Target, cyclopropane-fatty-acyl-phospholipid synthase from Pseudoalteromonas sp. BSi20652 (possibly a single domain): MDKVSSLNCEQSTSWLTSTYKKLVIKAFSTIETGQIVLIEGNERIVFGDELSDLKATITVNDKAMYKAFALSGSVGAGEAYILGYWSCDNLTSFIEIFAINEKQLDEFEKNLHSLVISHTASII

Starting design, a 63-residue minibinder: DVILRRYRLVERVYGERHGELPPEFRRASAEARGRVVYARERRRGRSEEEALRAAREAVREIL

Predicted structure:
Amino acid sequence: MDKVSSLNCEQSTSWLTSTYKKLVIKAFSTIETGQIVLIEGNERIVFGDELSDLKATITVNDKAMYKAFALSGSVGAGEAYILGYWSCDNLTSFIEIFAINEKQLDEFEKNLHSLVISHTASII
Amino acid sequence: DVILRRYRLVERVYGERHGELPPEFRRASAEARGRVVYARERRRGRSEEEALRAAREAVREIL
């Protein structure tokens, strides 16, 4: 899995961007309550409960958003939003969805941290 | 309270480098916090009036 993050050179920093994107998608996949729709170019991915009235649609305007989300969490997400790297049709609902799913997202982050530490150790 | 903690962190970091956060980000954070607090208080058995009061306070703390 960690080796998959070293991807082809489709874009100038494509392997790093692909890794961050995969991490963000994995995190969003933990969402159980509410619905997030992620749009990047022609790609559209739906997370959570498709029937939920609590919904936010995120449009990725710059792939640098994935690095900000993956590495810096809420701070990176906020700054990336202000810089225009992503937009959202309902920012209130987006924030609410992530708060409601905090337990699942927190558990993912802890597991990811442990995985990153193991990967770093094996490289040494 | 994850919304308040995360909002305060973003506000501090952004404020030190760029000034005050855009109004839409502040409003959205405040509204989301109000929704979460309202729902939580209702689940605890609080009346609608009590839950609304708590939600308004939660909104005001960000705004």

The site is largely helical. Binder helix 1 meets target Ser74, Val75, Ile82, Ile95, Ala99 and Glu102, and the following loop rests on Ile82. Binder helix 2 covers target Gly78, Tyr81, Leu91, Thr92, Ser93, Ile95 and Glu96. All structures and outcomes here are computed predictions, untested by experiment. Each candidate is made from, and compared with, the best design so far, called the working design.

## Candidate 1

The replacements p.Leu9Met + p.Tyr14Lys lie in binder helix 1, where Leu9 rests on target Val75 and Tyr14 on target Ile82. Predicted binding goes down, and the starting design is kept.

Neither new residue holds a stable contact. The binder shifts, giving its Phe25 more partners but lifting Val2 off target Ala99 and Glu102, and Ile3 off target Ile95. Lost hydrophobic packing probably loosens helix 1.

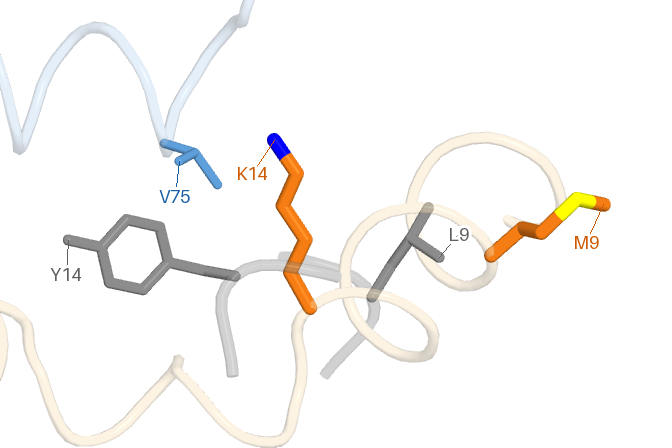
p.Leu9Met + p.Tyr14Lys overlaid near target Val75, with old side chains gray, new ones orange and target residues blue. Each close-up shows one of several predicted models, with close polar atoms joined by dashes; some don't hold up in repeat predictions, and the text doesn't count them.

## Candidate 2

In p.Arg6Glu + p.Tyr14Glu, the outgoing Arg6 hydrogen-bonds to and lies against target Ser74, while Tyr14 touches target Ile82. The pair is expected to lower affinity greatly and is discarded.

The binder adopts a different pose in which neither glutamate engages. Added negative charge may suit this already acidic site poorly.

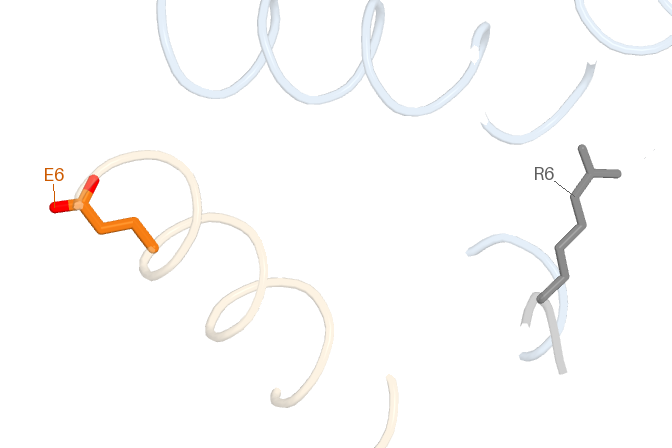
Overlay of p.Arg6Glu, with no target residue near enough to draw.

## Candidate 3

Helix 2 receives p.Ala28Lys + p.Arg35Tyr. Ala28 sits against target Leu91 and Thr92; Arg35 touches target Thr92, hydrogen-bonds to Ser93 and forms a salt bridge with Glu96. Modelled affinity is far lower than for the working design, which stands.

No reliable pose emerges. Tyrosine cannot form the salt bridge and lysine may crowd position 28, so either could be responsible.

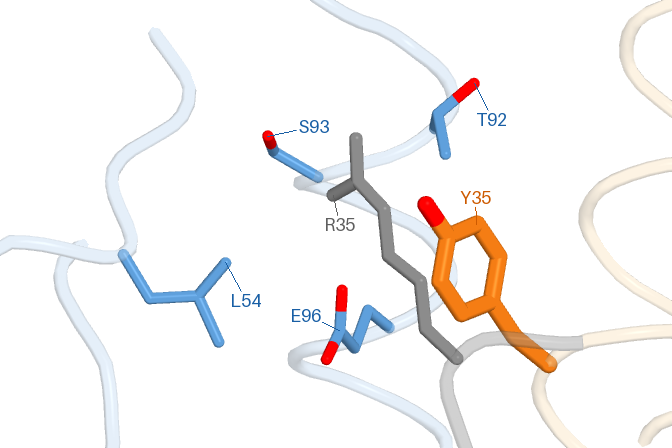
p.Arg35Tyr with target Leu54, Thr92, Ser93 and Glu96.

## Candidate 4

The pair p.Leu9Ala + p.Tyr14His alters the helix 1 residues lying on target Val75 and Ile82, respectively. In silico, it should raise affinity, and this candidate becomes the working design.

His14 retains the contact with target Ile82, while Ala9 only grazes Val75. A ring at position 14 seems to preserve packing that lysine and glutamate lose, but the contacts do not explain the gain or assign it to either replacement.

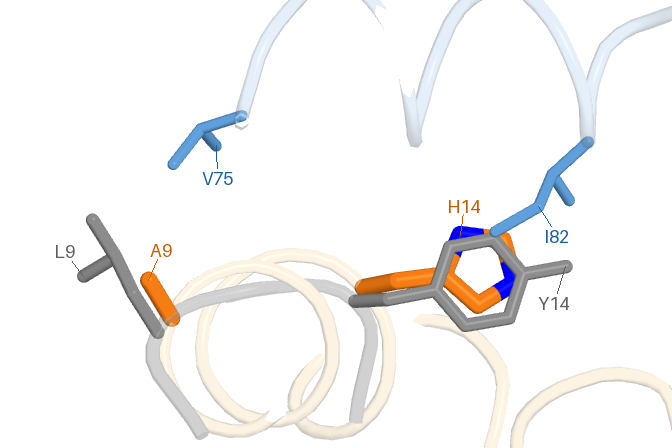
p.Leu9Ala + p.Tyr14His with target Val75 and Ile82.

## Candidate 5

With p.Val13Arg + p.Leu21Ile, two light contacts change: Val13 in helix 1 brushes target Glu79, and Leu21 in the loop brushes target Ile82. Computed binding strength shrinks sharply, so neither is kept.

Arg13 finds no lasting partner, and Ile21 grazes target Val75. The binder moves, and Val2 and Ile3 lose the same contacts as in candidate 1. Even peripheral residues may help set the pose.

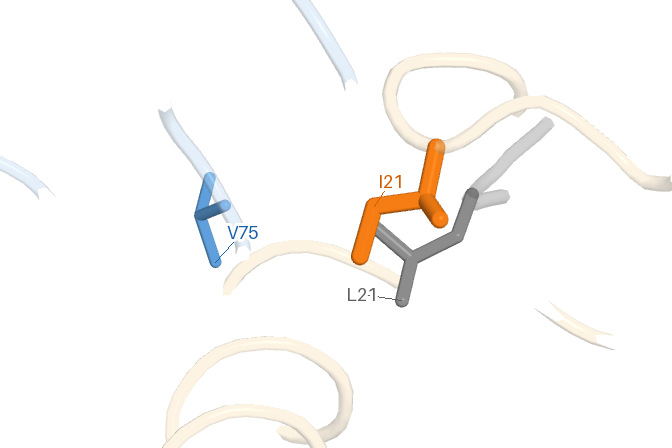
Overlay of p.Leu21Ile near target Val75.

## Candidate 6

The replacements p.Val10Glu + p.Pro22Val affect Val10 in helix 1, now against target Val75 and Gly78, and Pro22 in the loop, against target Ile82. Predicted binding goes down steeply, and the working design is unchanged.

Val22 still reaches target Ile82, but Glu10 disengages and the start of helix 1 loses contacts as the binder shifts. A carboxylate probably fits this nonpolar patch badly, although removing proline may also loosen the loop.

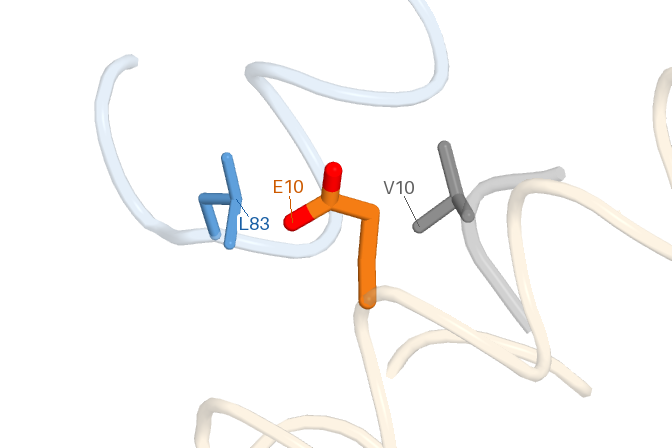
Overlay of p.Val10Glu near target Leu83.

## Candidate 7

In p.Arg6Val + p.Ala32Phe, Arg6 is the hydrogen-bond partner of target Ser74, and Ala32 in helix 2 nestles among target Thr92, Ile95 and Glu96. The pair is expected to lower affinity severely and is dropped.

The binder cannot be placed with confidence. Phenylalanine is probably too large for the space, and the valine side chain cannot hydrogen-bond.

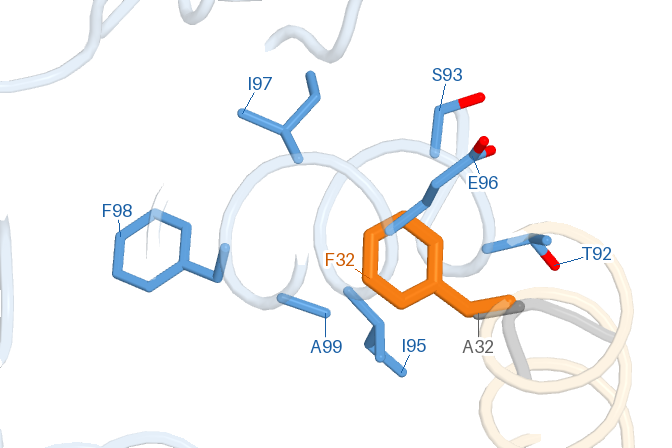
Overlay of p.Ala32Phe with target residues including Thr92, Ile95 and Glu96.

## Candidate 8

Helix 1 receives p.Arg6Asn + p.Val10Ile, where Arg6 bonds to target Ser74 and Val10 covers target Val75 and Gly78. Modelled affinity is higher, and both replacements join Ala9 and His14 in the working design.

Asn6 keeps the hydrogen bond and packing, and Ile10 keeps both partners. The shorter amide may be easier to hold in place, and isoleucine may fill the patch better, but their contributions are not separated.

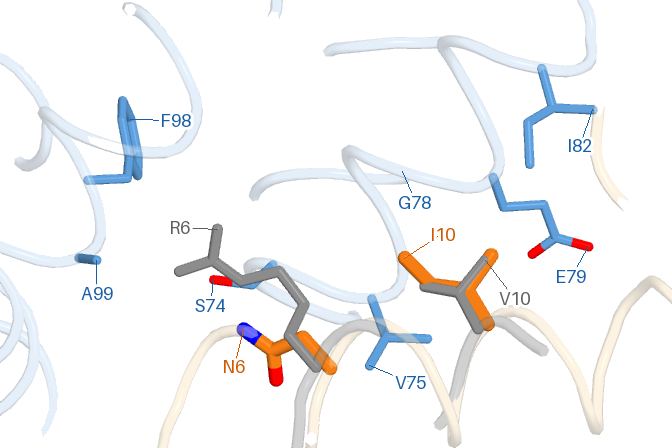
p.Arg6Asn + p.Val10Ile with target residues including Ser74, Val75 and Gly78.

## Candidate 9

The pair p.Ala32Met + p.Val36Arg lies in helix 2. Ala32 contacts target Thr92, Ile95 and Glu96, while Val36 skims target Glu96 and Ala99. In silico, it should lower affinity greatly, and it is not retained.

No dependable pose is found. As with phenylalanine, bulk at position 32 may hold the helix away from the target, though Arg36 could contribute.

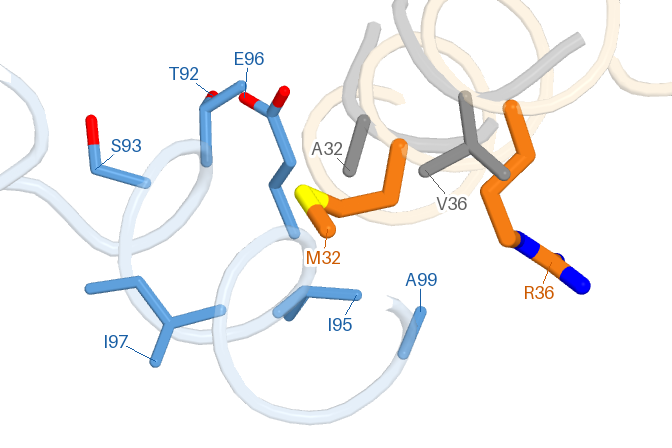
Overlay of p.Ala32Met + p.Val36Arg with target residues including Thr92, Ile95, Glu96 and Ala99.

## Candidate 10

In p.Glu16Arg + p.Ser29Ala, Glu16 in helix 1 has no stable target contact, and Ser29 in helix 2 just reaches target Ile95. Computed binding strength persists at about the same level, and the working design stays as it is.

Arg16 remains free and Ala29 keeps the faint contact, suggesting that neither position contributes much.

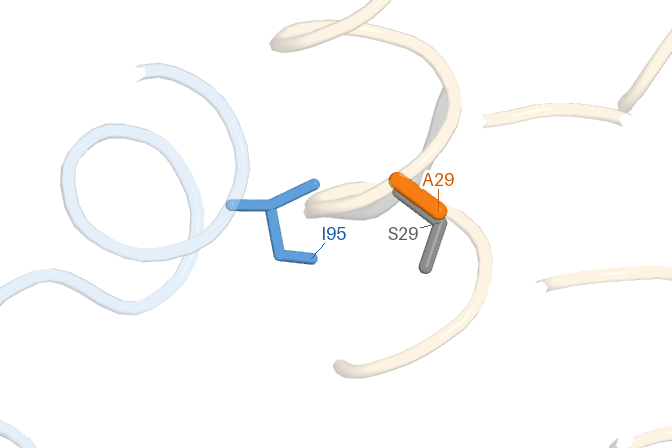
p.Ser29Ala with target Ile95.

## Candidate 11

The replacements p.Val13Ala + p.Ala28Glu alter Val13, which brushes target Glu79, and Ala28, which lies on target Leu91 and Thr92. Predicted binding goes down markedly, and both are set aside.

Ala13 lightly touches target Val75 and Glu79. Glu28 contacts target Leu91 and gains hydrogen bonds with Thr92, but binder Glu31 loses its own bond to that threonine. The new bonds may not repay this loss and the cost of confining a charge; the smaller residue 13 may also matter.

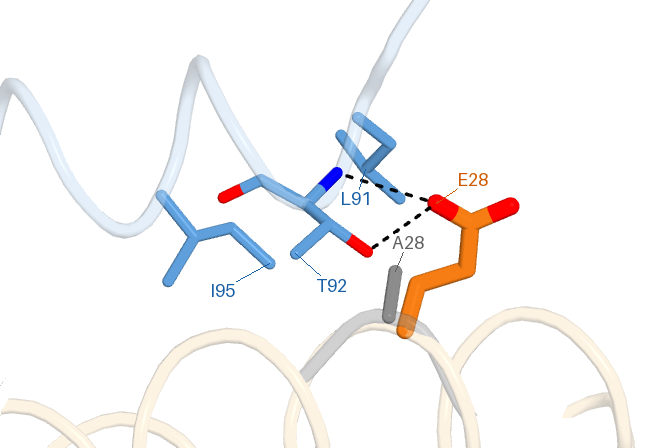
p.Ala28Glu with target Leu91, Thr92 and Ile95.

## Candidate 12

In p.Asn6Ser + p.Ala28Asn, Asn6 bonds to and rests on target Ser74, and Ala28 meets target Leu91 and Thr92. The pair is expected to leave affinity roughly intact and is not adopted.

Ser6 keeps the hydrogen bond without the packing. Asn28 keeps both partners and adds hydrogen bonds to target Thr92. Compact, neutral polar residues appear tolerated at both positions, although opposing effects could be cancelling.

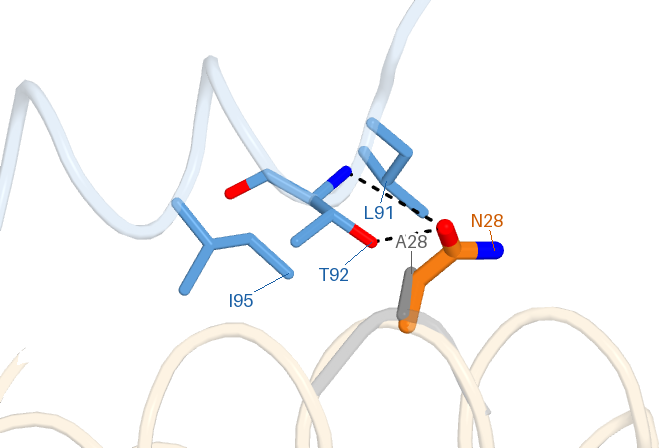
p.Ala28Asn with target Leu91, Thr92 and Ile95.

## Candidate 13

The pair p.Leu21Arg + p.Glu31Asp changes Leu21, which skims target Ile82, and Glu31 in helix 2, which touches and hydrogen-bonds to target Thr92. Modelled affinity is far lower than for the working design, which is retained.

Arg21 disengages, Asp31 scarcely reaches the threonine, and a shift strips contacts from binder Val2 and Ile3. Aspartate may be too short for the bond, and arginine too polar beside target Ile82.

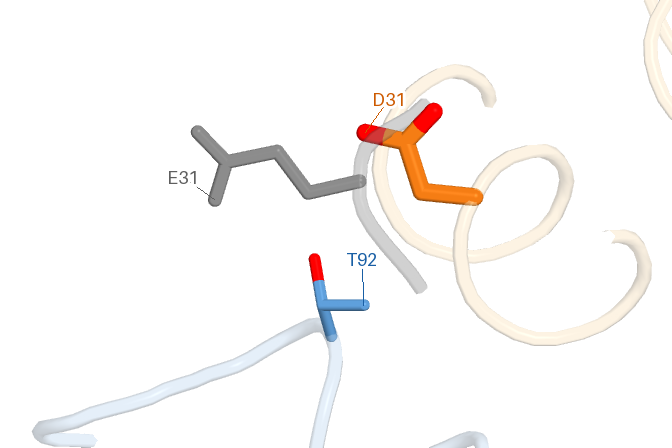
p.Glu31Asp with target Thr92.

## Candidate 14

The start of helix 1 receives p.Val2Trp + p.Arg5Lys. Val2 lies against target Ala99 and Glu102, and Arg5 forms a salt bridge with that glutamate. In silico, the pair should lower affinity, and it is discarded.

Trp2 adds contacts with target Ser74 and Phe98, but Lys5 has no steady partner. The wider packing may not offset the lost bridge, which appears to favor the reach of arginine.

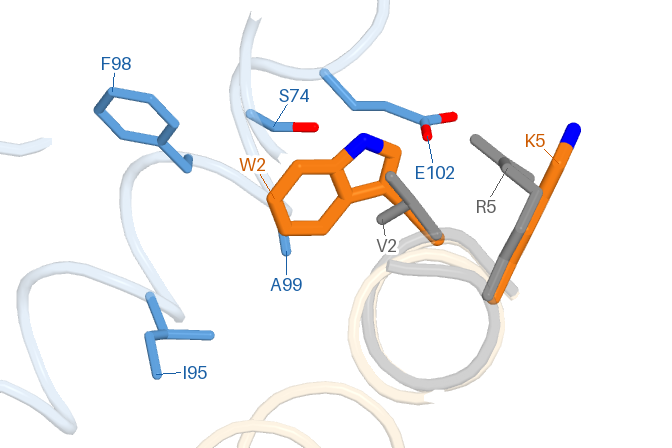
p.Val2Trp + p.Arg5Lys with target Ser74, Ile95, Phe98, Ala99 and Glu102.

## Candidate 15

In p.Val2Glu + p.Arg35Tyr, Val2 touches target Ala99 and Glu102, and Arg35 engages target Thr92, Ser93 and Glu96. Computed binding strength shrinks greatly, and neither replacement is kept.

The pose is uncertain, as in candidate 3, which shares Tyr35. This points to the lost arginine without isolating it, since Glu2 could also repel target Glu102.

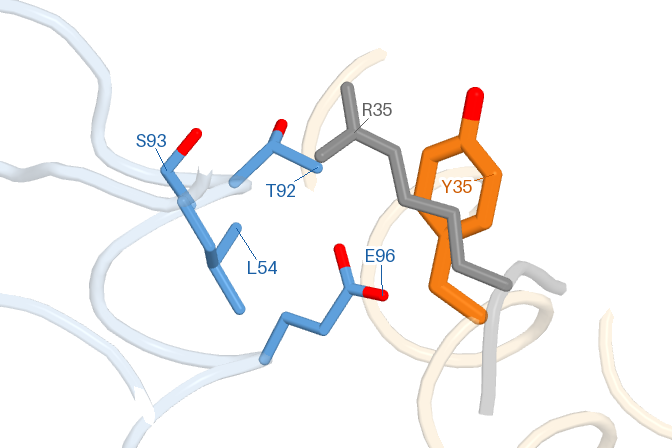
p.Arg35Tyr beside target Leu54, Thr92, Ser93 and Glu96.

## Candidate 16

Helix 2 receives p.Glu24Ser + p.Ala32Leu. Glu24 now hydrogen-bonds to target Tyr81, and Ala32 fits against target Thr92, Ile95 and Glu96. Predicted binding goes down sharply, leaving the working design in place.

No trustworthy placement results. Crowding at position 32 is again likely, and serine may be too short to reach target Tyr81.

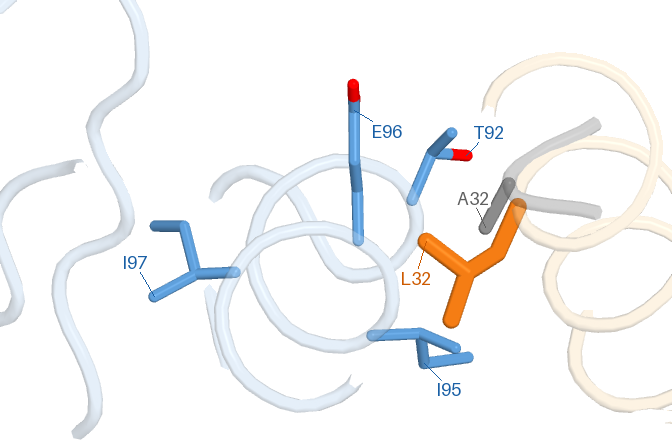
Overlay of p.Ala32Leu with target Thr92, Ile95, Glu96 and Ile97.

## Final design and target preferences

The best design is candidate 8, carrying p.Arg6Asn + p.Leu9Ala + p.Val10Ile + p.Tyr14His. It is predicted to bind far better than the starting design, with a confidently modelled interface.

Final sequence: DVILRNYRAIERVHGERHGELPPEFRRASAEARGRVVYARERRRGRSEEEALRAAREAVREIL

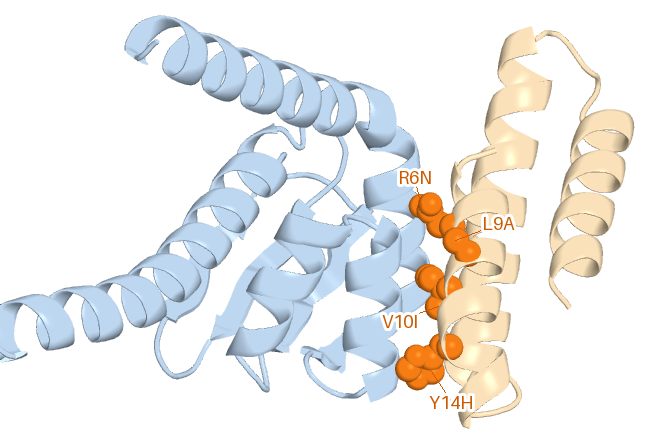
The final complex, with the target pale blue, the binder pale orange and side chains that differ from the start as orange spheres.

In binder helix 1, the predictions favor nonpolar Val2 and Ile3 near target Ala99, Arg5 paired with target Glu102, and a hydrogen-bond donor such as Asn6 at target Ser74. They also favor an aliphatic residue such as Ile10 over target Val75 and Gly78, and a ring such as His14 which, with Pro22, covers target Ile82. Position 9 can be small.

In binder helix 2, the favored arrangement places Phe25 on target Gly78, Tyr81 and Leu91, a compact neutral residue at 28 and alanine at 32. Around them, the long polar side chains of Glu24, Glu31 and Arg35 reach target Tyr81, Thr92 and Glu96, respectively.

The predictions disfavor bulk at binder position 32, charged replacements at 10, 13, 14, 21 or 28, glutamate at 2 or 6, and loss of Arg5, Glu31 or Arg35. Because all replacements come in pairs, these preferences remain inferences. Extra contacts alone are a poor guide: the predicted gains come from modest changes that preserve the pose and its main partners.